Q: What surface does the antibody cover on this target, a polymerase nucleotidyl transferase domain-containing protein from Ignavibacteria?

Target: MIINRVFDEVFRTWSNVAVLRALMDTNTGFSGNEVARTAGMNPRSAFRALTLLEELGIVNRQIGGRDHIFTLNREHYVVNEVLNQLFQKEMEFRNEIIKYLKSILKKRVYSAVIFGSVARKEEKALSDLDICCVVNSQMDVLFVQETLEKKSRELYKKFGVKLAPVYFIKAHFMKKKKTKLINDIVEEGILIAGKHPKGLING

Starting antibody: VH: EVQLQQSGPVLVKPGASVKISCKASGYTFTDFAIHWVRQSNGKSLEWIGRIVTDDGETSYKHNFKDKASLTVDKSSSTAYMELHSLTSEDSAVYYCARGPVLYWGQGTTLTVSS VL: QAVVTQESALTTSPGETVTLTCRSSTGALTDTTNINWVQEKPDHLFTGLIAGPSIRLPGVPARFSGSLIGDKAALTITGAQTEDEAIYFCALRYDDLYVFGGGTKLTVL

In silico complex, binder last:
Amino acid sequence: MIINRVFDEVFRTWSNVAVLRALMDTNTGFSGNEVARTAGMNPRSAFRALTLLEELGIVNRQIGGRDHIFTLNREHYVVNEVLNQLFQKEMEFRNEIIKYLKSILKKRVYSAVIFGSVARKEEKALSDLDICCVVNSQMDVLFVQETLEKKSRELYKKFGVKLAPVYFIKAHFMKKKKTKLINDIVEEGILIAGKHPKGLING
Amino acid sequence: EVQLQQSGPVLVKPGASVKISCKASGYTFTDFAIHWVRQSNGKSLEWIGRIVTDDGETSYKHNFKDKASLTVDKSSSTAYMELHSLTSEDSAVYYCARGPVLYWGQGTTLTVSS
Amino acid sequence: QAVVTQESALTTSPGETVTLTCRSSTGALTDTTNINWVQEKPDHLFTGLIAGPSIRLPGVPARFSGSLIGDKAALTITGAQTEDEAIYFCALRYDDLYVFGGGTKLTVL
Repeated sequence: MIINRVFDEVFRTWSNVAVLRALMDTNTGFSGNEVARTAGMNPRSAFRALTLLEELGIVNRQIGGRDHIFTLNREHYVVNEVLNQLFQKEMEFRNEIIKYLKSILKKRVYSAVIFGSVARKEEKALSDLDICCVVNSQMDVLFVQETLEKKSRELYKKFGVKLAPVYFIKAHFMKKKKTKLINDIVEEGILIAGKHPKGLING
Repeated sequence: EVQLQQSGPVLVKPGASVKISCKASGYTFTDFAIHWVRQSNGKSLEWIGRIVTDDGETSYKHNFKDKASLTVDKSSSTAYMELHSLTSEDSAVYYCARGPVLYWGQGTTLTVSS
Repeated sequence: QAVVTQESALTTSPGETVTLTCRSSTGALTDTTNINWVQEKPDHLFTGLIAGPSIRLPGVPARFSGSLIGDKAALTITGAQTEDEAIYFCALRYDDLYVFGGGTKLTVL
């Protein structure tokens, strides 16, 4: 049994974390293949992680028909007192970033959206947060640009985020609507503030 | 109309300190940072630092962090740069600029002469 | 540390189109790069022209335009005027730092 530095084992690999996150979403359990699909990983890696977590008492295995069914042991101290809050806070992390950006951009933009790798869930540790800001006038560009630049240090200190903004005046955005950049923004954009910019394209 | 009015030319000896003022008008002072830039002999521009005018947060280029001190007086819409331990190499024209460095003061000529 | 490179000098004639470029040592300039263009006229008169890669400031003549060309930022003057004789700087912002190019002296003859 492991009782000293138990997190070194529970969180040993990214596969363990991904499997635990997937199992948080079910009370009735998943087969090993369902865990792999939900976690976005190959079945061999998912099974290895499930087996380790079962050996630690974190995951239960039950034979249901032809398949093994895996659940979290919700009576376990680590599951109940640590994992529940951990994954709740992880889910809230992105929302806190959006909330912060909204608070500094609301009533200052027609639209602000996240696009690029973060919107596609393909970001890496060194990725910038690509945002598109659509405003009504040239002077609003200067104001929004400065607002984001003033808060850049605070944003990095709080969240580890570096902004990569692109700015459009509303008419300029509509004029360039057939470009790849605008199409990507419209298709993948996650709303921060104002109206989603697909309304400018459909109008 | 956005205007940045700087204090007049300064002549000082090596080792002195000087404080340059930058009075802003035509906009809400606390909405924009004030940046400081110098132009030495020739045409090169060198960014010194900036101050966020609403909370006083400062950032400096590494080689200026012990040379310059940036402050603001919100009640007079005035930014200040104090330059310390001056040498002849600090002789330049010093500008304040409103972020994002598109509205500039008229410049303050600093001459450091032994 | 980023180095921002501009042509040192260019000569044009009234009515001609001229393009000034700005390149960073750290990589390609993109739509998300914070790029500004400023003009210096005699007696240290600095005037902002372009915010971001392409947004012209209020009061700036329509003959000035900003764009990206390949991996570089560009300032294009379409139909240059004699009063456009000046030094033009690009400025790149990295977080809360600005790095200026060396400036391009434009002569209009």

A: Mostly a helix running from Q138 to K157, with hydrophobic L142 and F143 toward one end and charged E146, E149, K150 and R153 farther along. The site extends to K162, a neighbouring strand and L181. Numbering is sequential along each chain; antibody residues are marked heavy or light, and the rest belong to the target. All structures and shifts in binding here come from computation rather than measurement.

Q: How does heavy D31Y + light R56T fare? Heavy D31 rests against F143 and hydrogen-bonds to K150 through its backbone, while the light R56 backbone bonds to Q138.

A: This variant is predicted to bind worse, so the starting design remains the incumbent. Its placement on the target is too uncertain to reveal contacts or implicate either change.

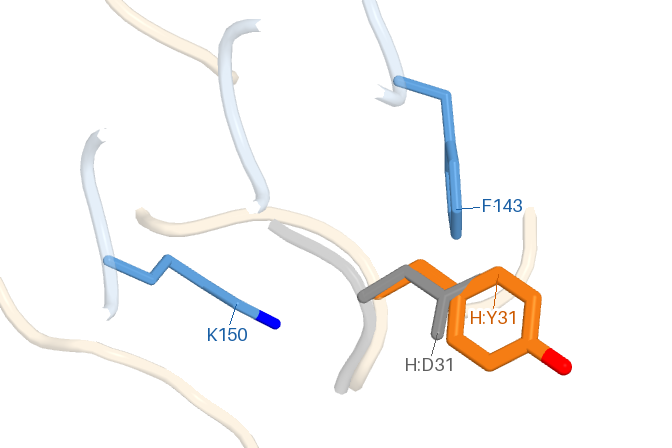
Heavy D31Y is overlaid on the earlier pose near F143 and K150, with the old side chain gray, the new one orange and target residues blue. Each close-up shows one of several predicted models, with close polar atoms joined by dashes; the text counts only contacts that most of the models share.

Q: What about light I35V + D96F? Light I35 has no stable contact with the target, and light D96 forms a salt bridge with R153.

A: The pair is predicted to bind better and becomes the incumbent. Light F96 lies against S152, R153 and Y156, and heavy R50 no longer sits near the like-charged R153. Light V35 stays out of contact. A ring covering this patch plausibly offers more than an exposed salt bridge, though the changes are not separated.

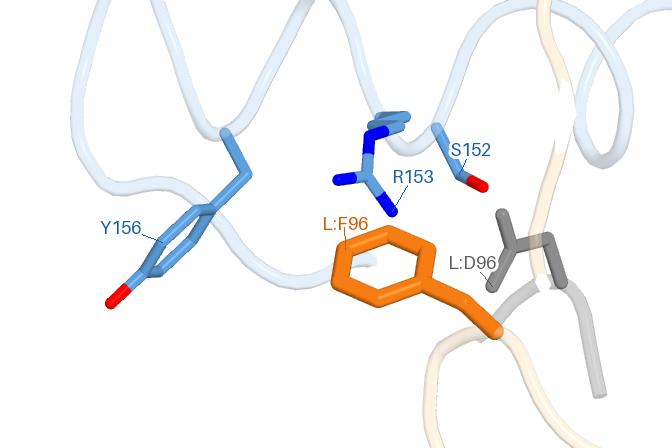
Light D96F is shown with S152, R153 and Y156.

Q: And heavy L102I + light F96R? Heavy L102 grazes L142, and light F96 covers S152, R153 and Y156.

A: It is predicted to bind far worse and is dropped. No reliable pose emerges, so it is only an inference that arginine loses the ring's packing and repels R153.

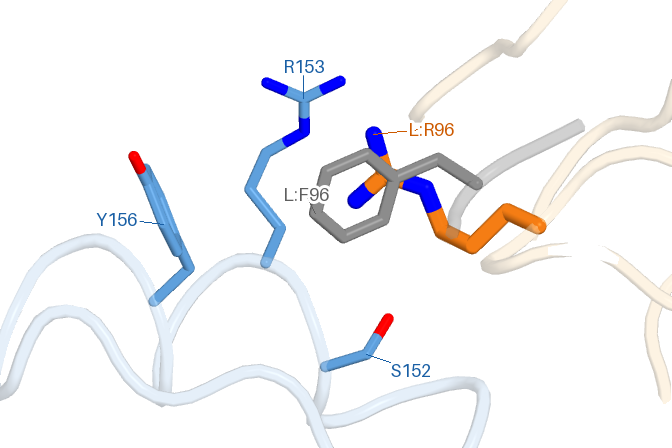
Light F96R is shown with S152, R153 and Y156.

Q: What does light N34T do? In the incumbent, light N34 hydrogen-bonds to E149.

A: This change is predicted to bind better and is kept. Light T34 only brushes Q145, E149 and P165, but light I55 now reaches I169 and light Y98 settles against E149. The smaller side chain may let its neighbours fit more closely.

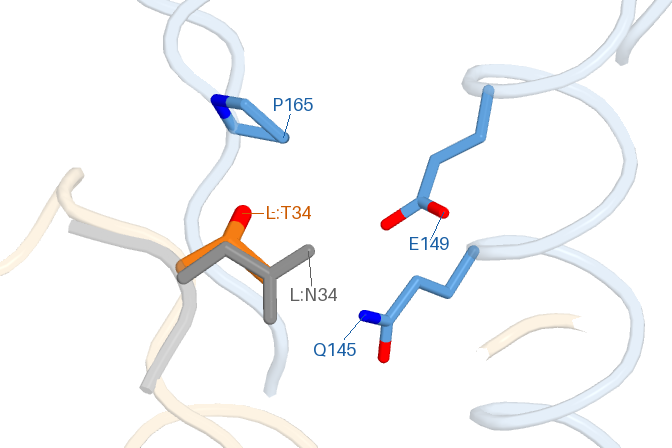
Light N34T is shown with Q145, E149 and P165.

Q: How about heavy L102I + light Y98R? Heavy L102 skims L142, while light Y98 both hydrogen-bonds to E149 and leans on it.

A: The incumbent stays, since the variant is predicted to bind far worse. Heavy I102 contacts L142, light R98 forms a salt bridge with E149, and heavy E57 forms one with R153, but light I55 loses I169. Charge pairing may be a poor substitute for the tyrosine's fit, although the heavy change could also be responsible.

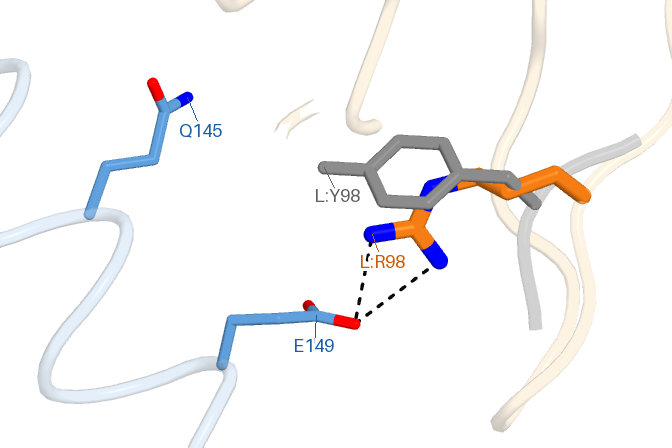
Light Y98R is shown with Q145 and E149.

Q: What happens with light R56T + F96D? The light R56 backbone bonds to Q138, and light F96 sits on S152, R153 and Y156.

A: Together they are predicted to bind far worse, and neither is retained. Light T56 preserves the backbone bond, and light D96 restores the original salt bridge with R153. Losing the ring's broader contact is the likelier cause.

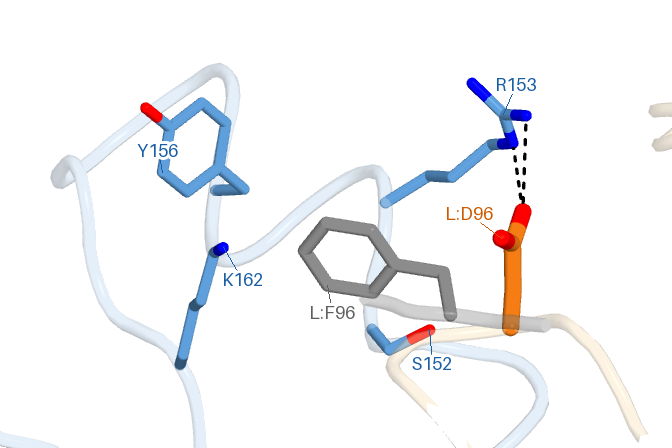
Light F96D is shown with S152, R153, Y156 and K162.

Q: And light F96S alone, replacing that same ring on S152, R153 and Y156?

A: Serine is predicted to bind far worse, so phenylalanine stays. Light S96 scarcely reaches R153, and a new salt bridge from heavy E57 to R153 does not compensate. This variant isolates the position and suggests that the large nonpolar face is what matters.

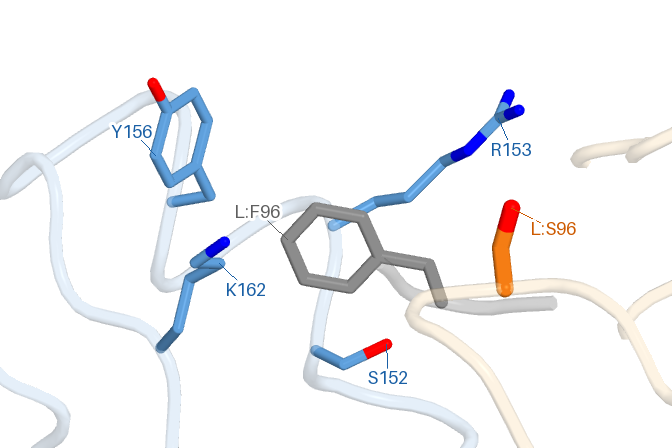
Light F96S is shown with S152, R153, Y156 and K162.

Q: What of light G52D + L57V? Light G52 just touches Q145, and light L57 rests on L142.

A: The variant is predicted to bind worse and is set aside. Light D52 meets Y167, light V57 only grazes L142, and light R56 loses its backbone bond to Q138. Either adding a side chain at the glycine or shortening the leucine could unsettle this loop.

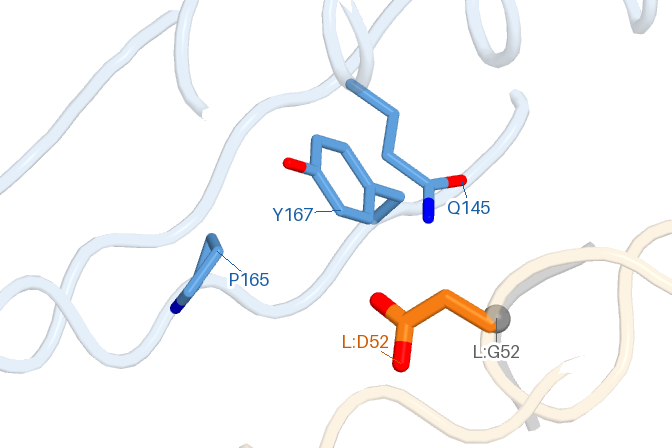
Light G52D is shown with Q145, P165 and Y167.

Q: How does light P53T + R93F compare? Light P53 has no lasting target contact. Light R93 lies along E149, forms a salt bridge with it, and hydrogen-bonds to its backbone and to S152.

A: This combination is predicted to bind better and takes over as the incumbent. Light F93 lies against E149 and S152, while light T53 makes no steady contact. Light I55 gains F168, and light T32 loses P165. The ring may cover the helix at a lower cost in shedding water than arginine, but replacing the proline could also help by relaxing its loop.

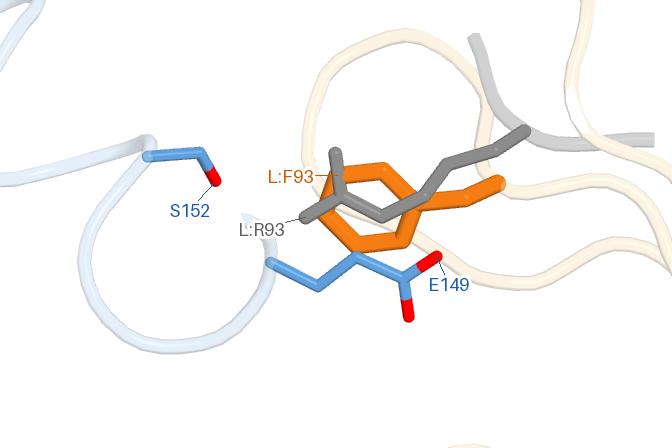
Light R93F is shown with E149 and S152.

Q: What about heavy A33S + D55N? The heavy A33 backbone hydrogen-bonds to E146, and heavy D55 makes no consistent contact.

A: The incumbent stands, with this pair predicted to bind far worse. The variant has no dependable pose, so contacts cannot explain why such modest changes cost so much.

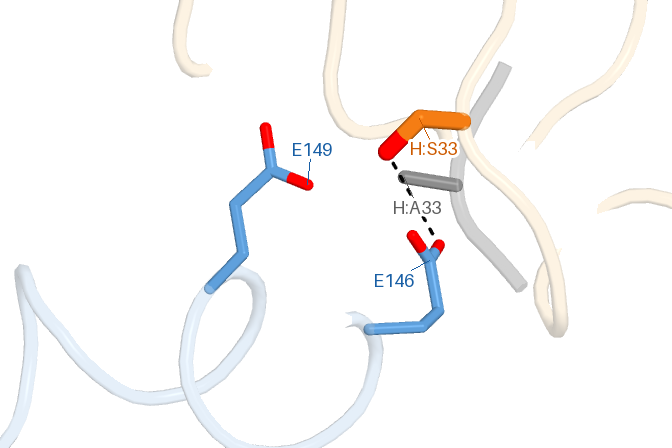
Heavy A33S is shown with E146 and E149.

Q: And light D31P + L57V? Light D31 sits against L181, and light L57 against L142.

A: They are predicted to bind better, and both carry forward. Light P31 and V57 keep those same partners, while light T32 regains P165 and leaves F115 and D130. Proline may suit the hydrophobic L181 better than aspartate does, and may stiffen the loop, though its share is not isolated. Since light L57V is acceptable here, suspicion for the earlier loss shifts toward light G52D.

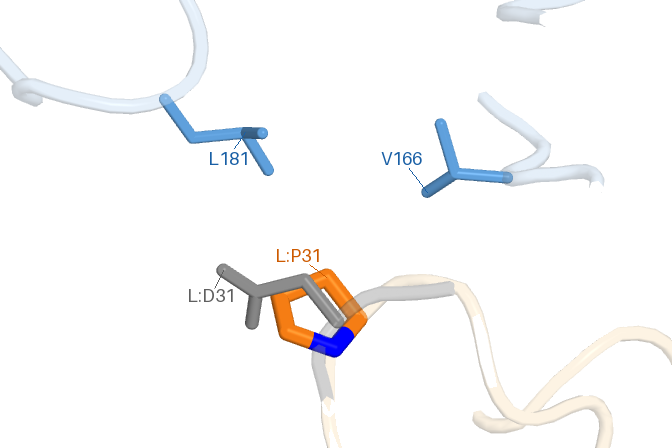
Light D31P is shown with V166 and L181.

Q: What does heavy A33N do, where the alanine's backbone bonds to E146?

A: Asparagine is predicted to bind worse, so alanine remains. Heavy N33 keeps the bond and presses against E146 and K150. Heavy D54 gains a salt bridge with K150, but heavy D31 loses its backbone bond to that lysine. A larger, polar side chain may disturb this close approach.

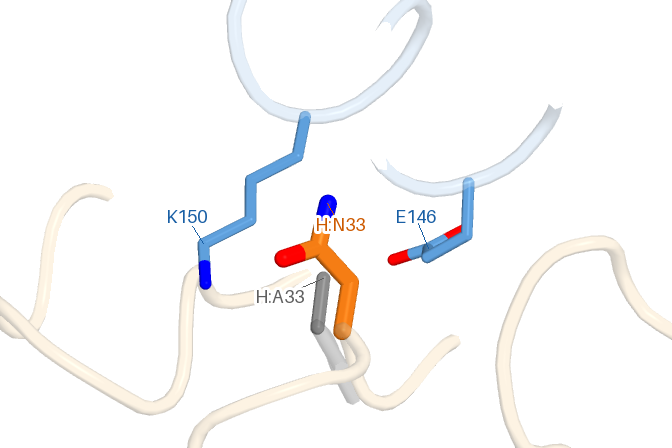
Heavy A33N is shown with E146 and K150.

Q: How about light F93K + F96E? Light F93 leans on E149, and light F96 on S152, R153 and Y156.

A: This variant is predicted to bind far worse and is discarded. Light K93 touches E149 without forming a salt bridge. Light E96 pairs with R153 but gives up S152 and Y156. Farther away, light T34, R56 and V57 lose Q145, Q138 and L142, respectively. Complementary charges apparently cannot replace the rings, whose removal may shift the light chain.

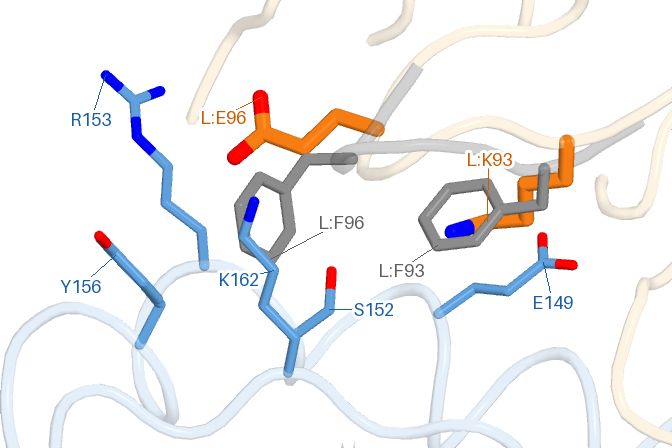
Light F93K + F96E is shown with E149, S152, R153, Y156 and K162.

Q: And heavy D31P + light G52Y? Heavy D31 touches F143 and bonds to K150 through its backbone, and the light G52 backbone now bonds to Q145.

A: The pair is predicted to bind far worse, leaving the incumbent in place. Its pose is unresolved. Proline might distort the heavy loop, or tyrosine might not fit where glycine does.

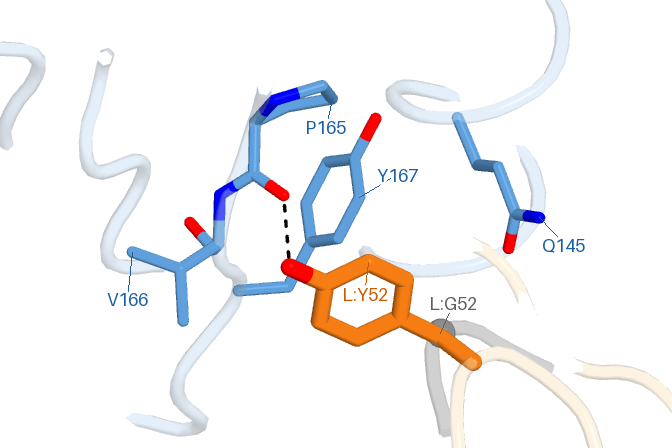
Light G52Y is shown with Q145, P165, V166 and Y167.

Q: Which design is best overall?

A: The one carrying light D31P + N34T + I35V + P53T + L57V + R93F + D96F, with the heavy chain unchanged. It is predicted to bind far better than the start, and its modelled interface is confident.

Final antibody: VH: EVQLQQSGPVLVKPGASVKISCKASGYTFTDFAIHWVRQSNGKSLEWIGRIVTDDGETSYKHNFKDKASLTVDKSSSTAYMELHSLTSEDSAVYYCARGPVLYWGQGTTLTVSS VL: QAVVTQESALTTSPGETVTLTCRSSTGALTPTTTVNWVQEKPDHLFTGLIAGTSIRVPGVPARFSGSLIGDKAALTITGAQTEDEAIYFCALFYDFLYVFGGGTKLTVL

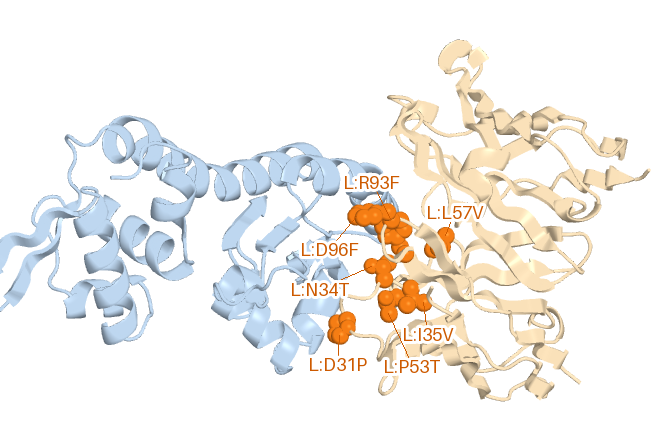
The final complex shows the target in pale blue, the antibody in pale orange and side chains that differ from the start as orange spheres.

Q: What does this target want from a binder?

A: The predictions favor nonpolar cover for its helix, even where the helix is charged. The clearest case is phenylalanine at light 96, over S152, R153 and Y156. Light F93 and Y98 against E149 fit that pattern, though they are tested only alongside other changes.

Near Q145, the predictions favor compact threonine at light 34 and, less certainly, glycine at light 52. Beside E146, they favor small alanine at heavy 33. The best design also puts light P31 on L181, light I55 on V141 and I169, and light V57, light P58 and heavy Y103 around L142. It retains backbone bonds to Q138, Q145, E146 and K150, and the salt bridge from light D95 to K162.

The predictions argue against trading the aromatic rings for charged or small polar residues, even when a salt bridge results, and against adding bulk where the backbone approaches the helix.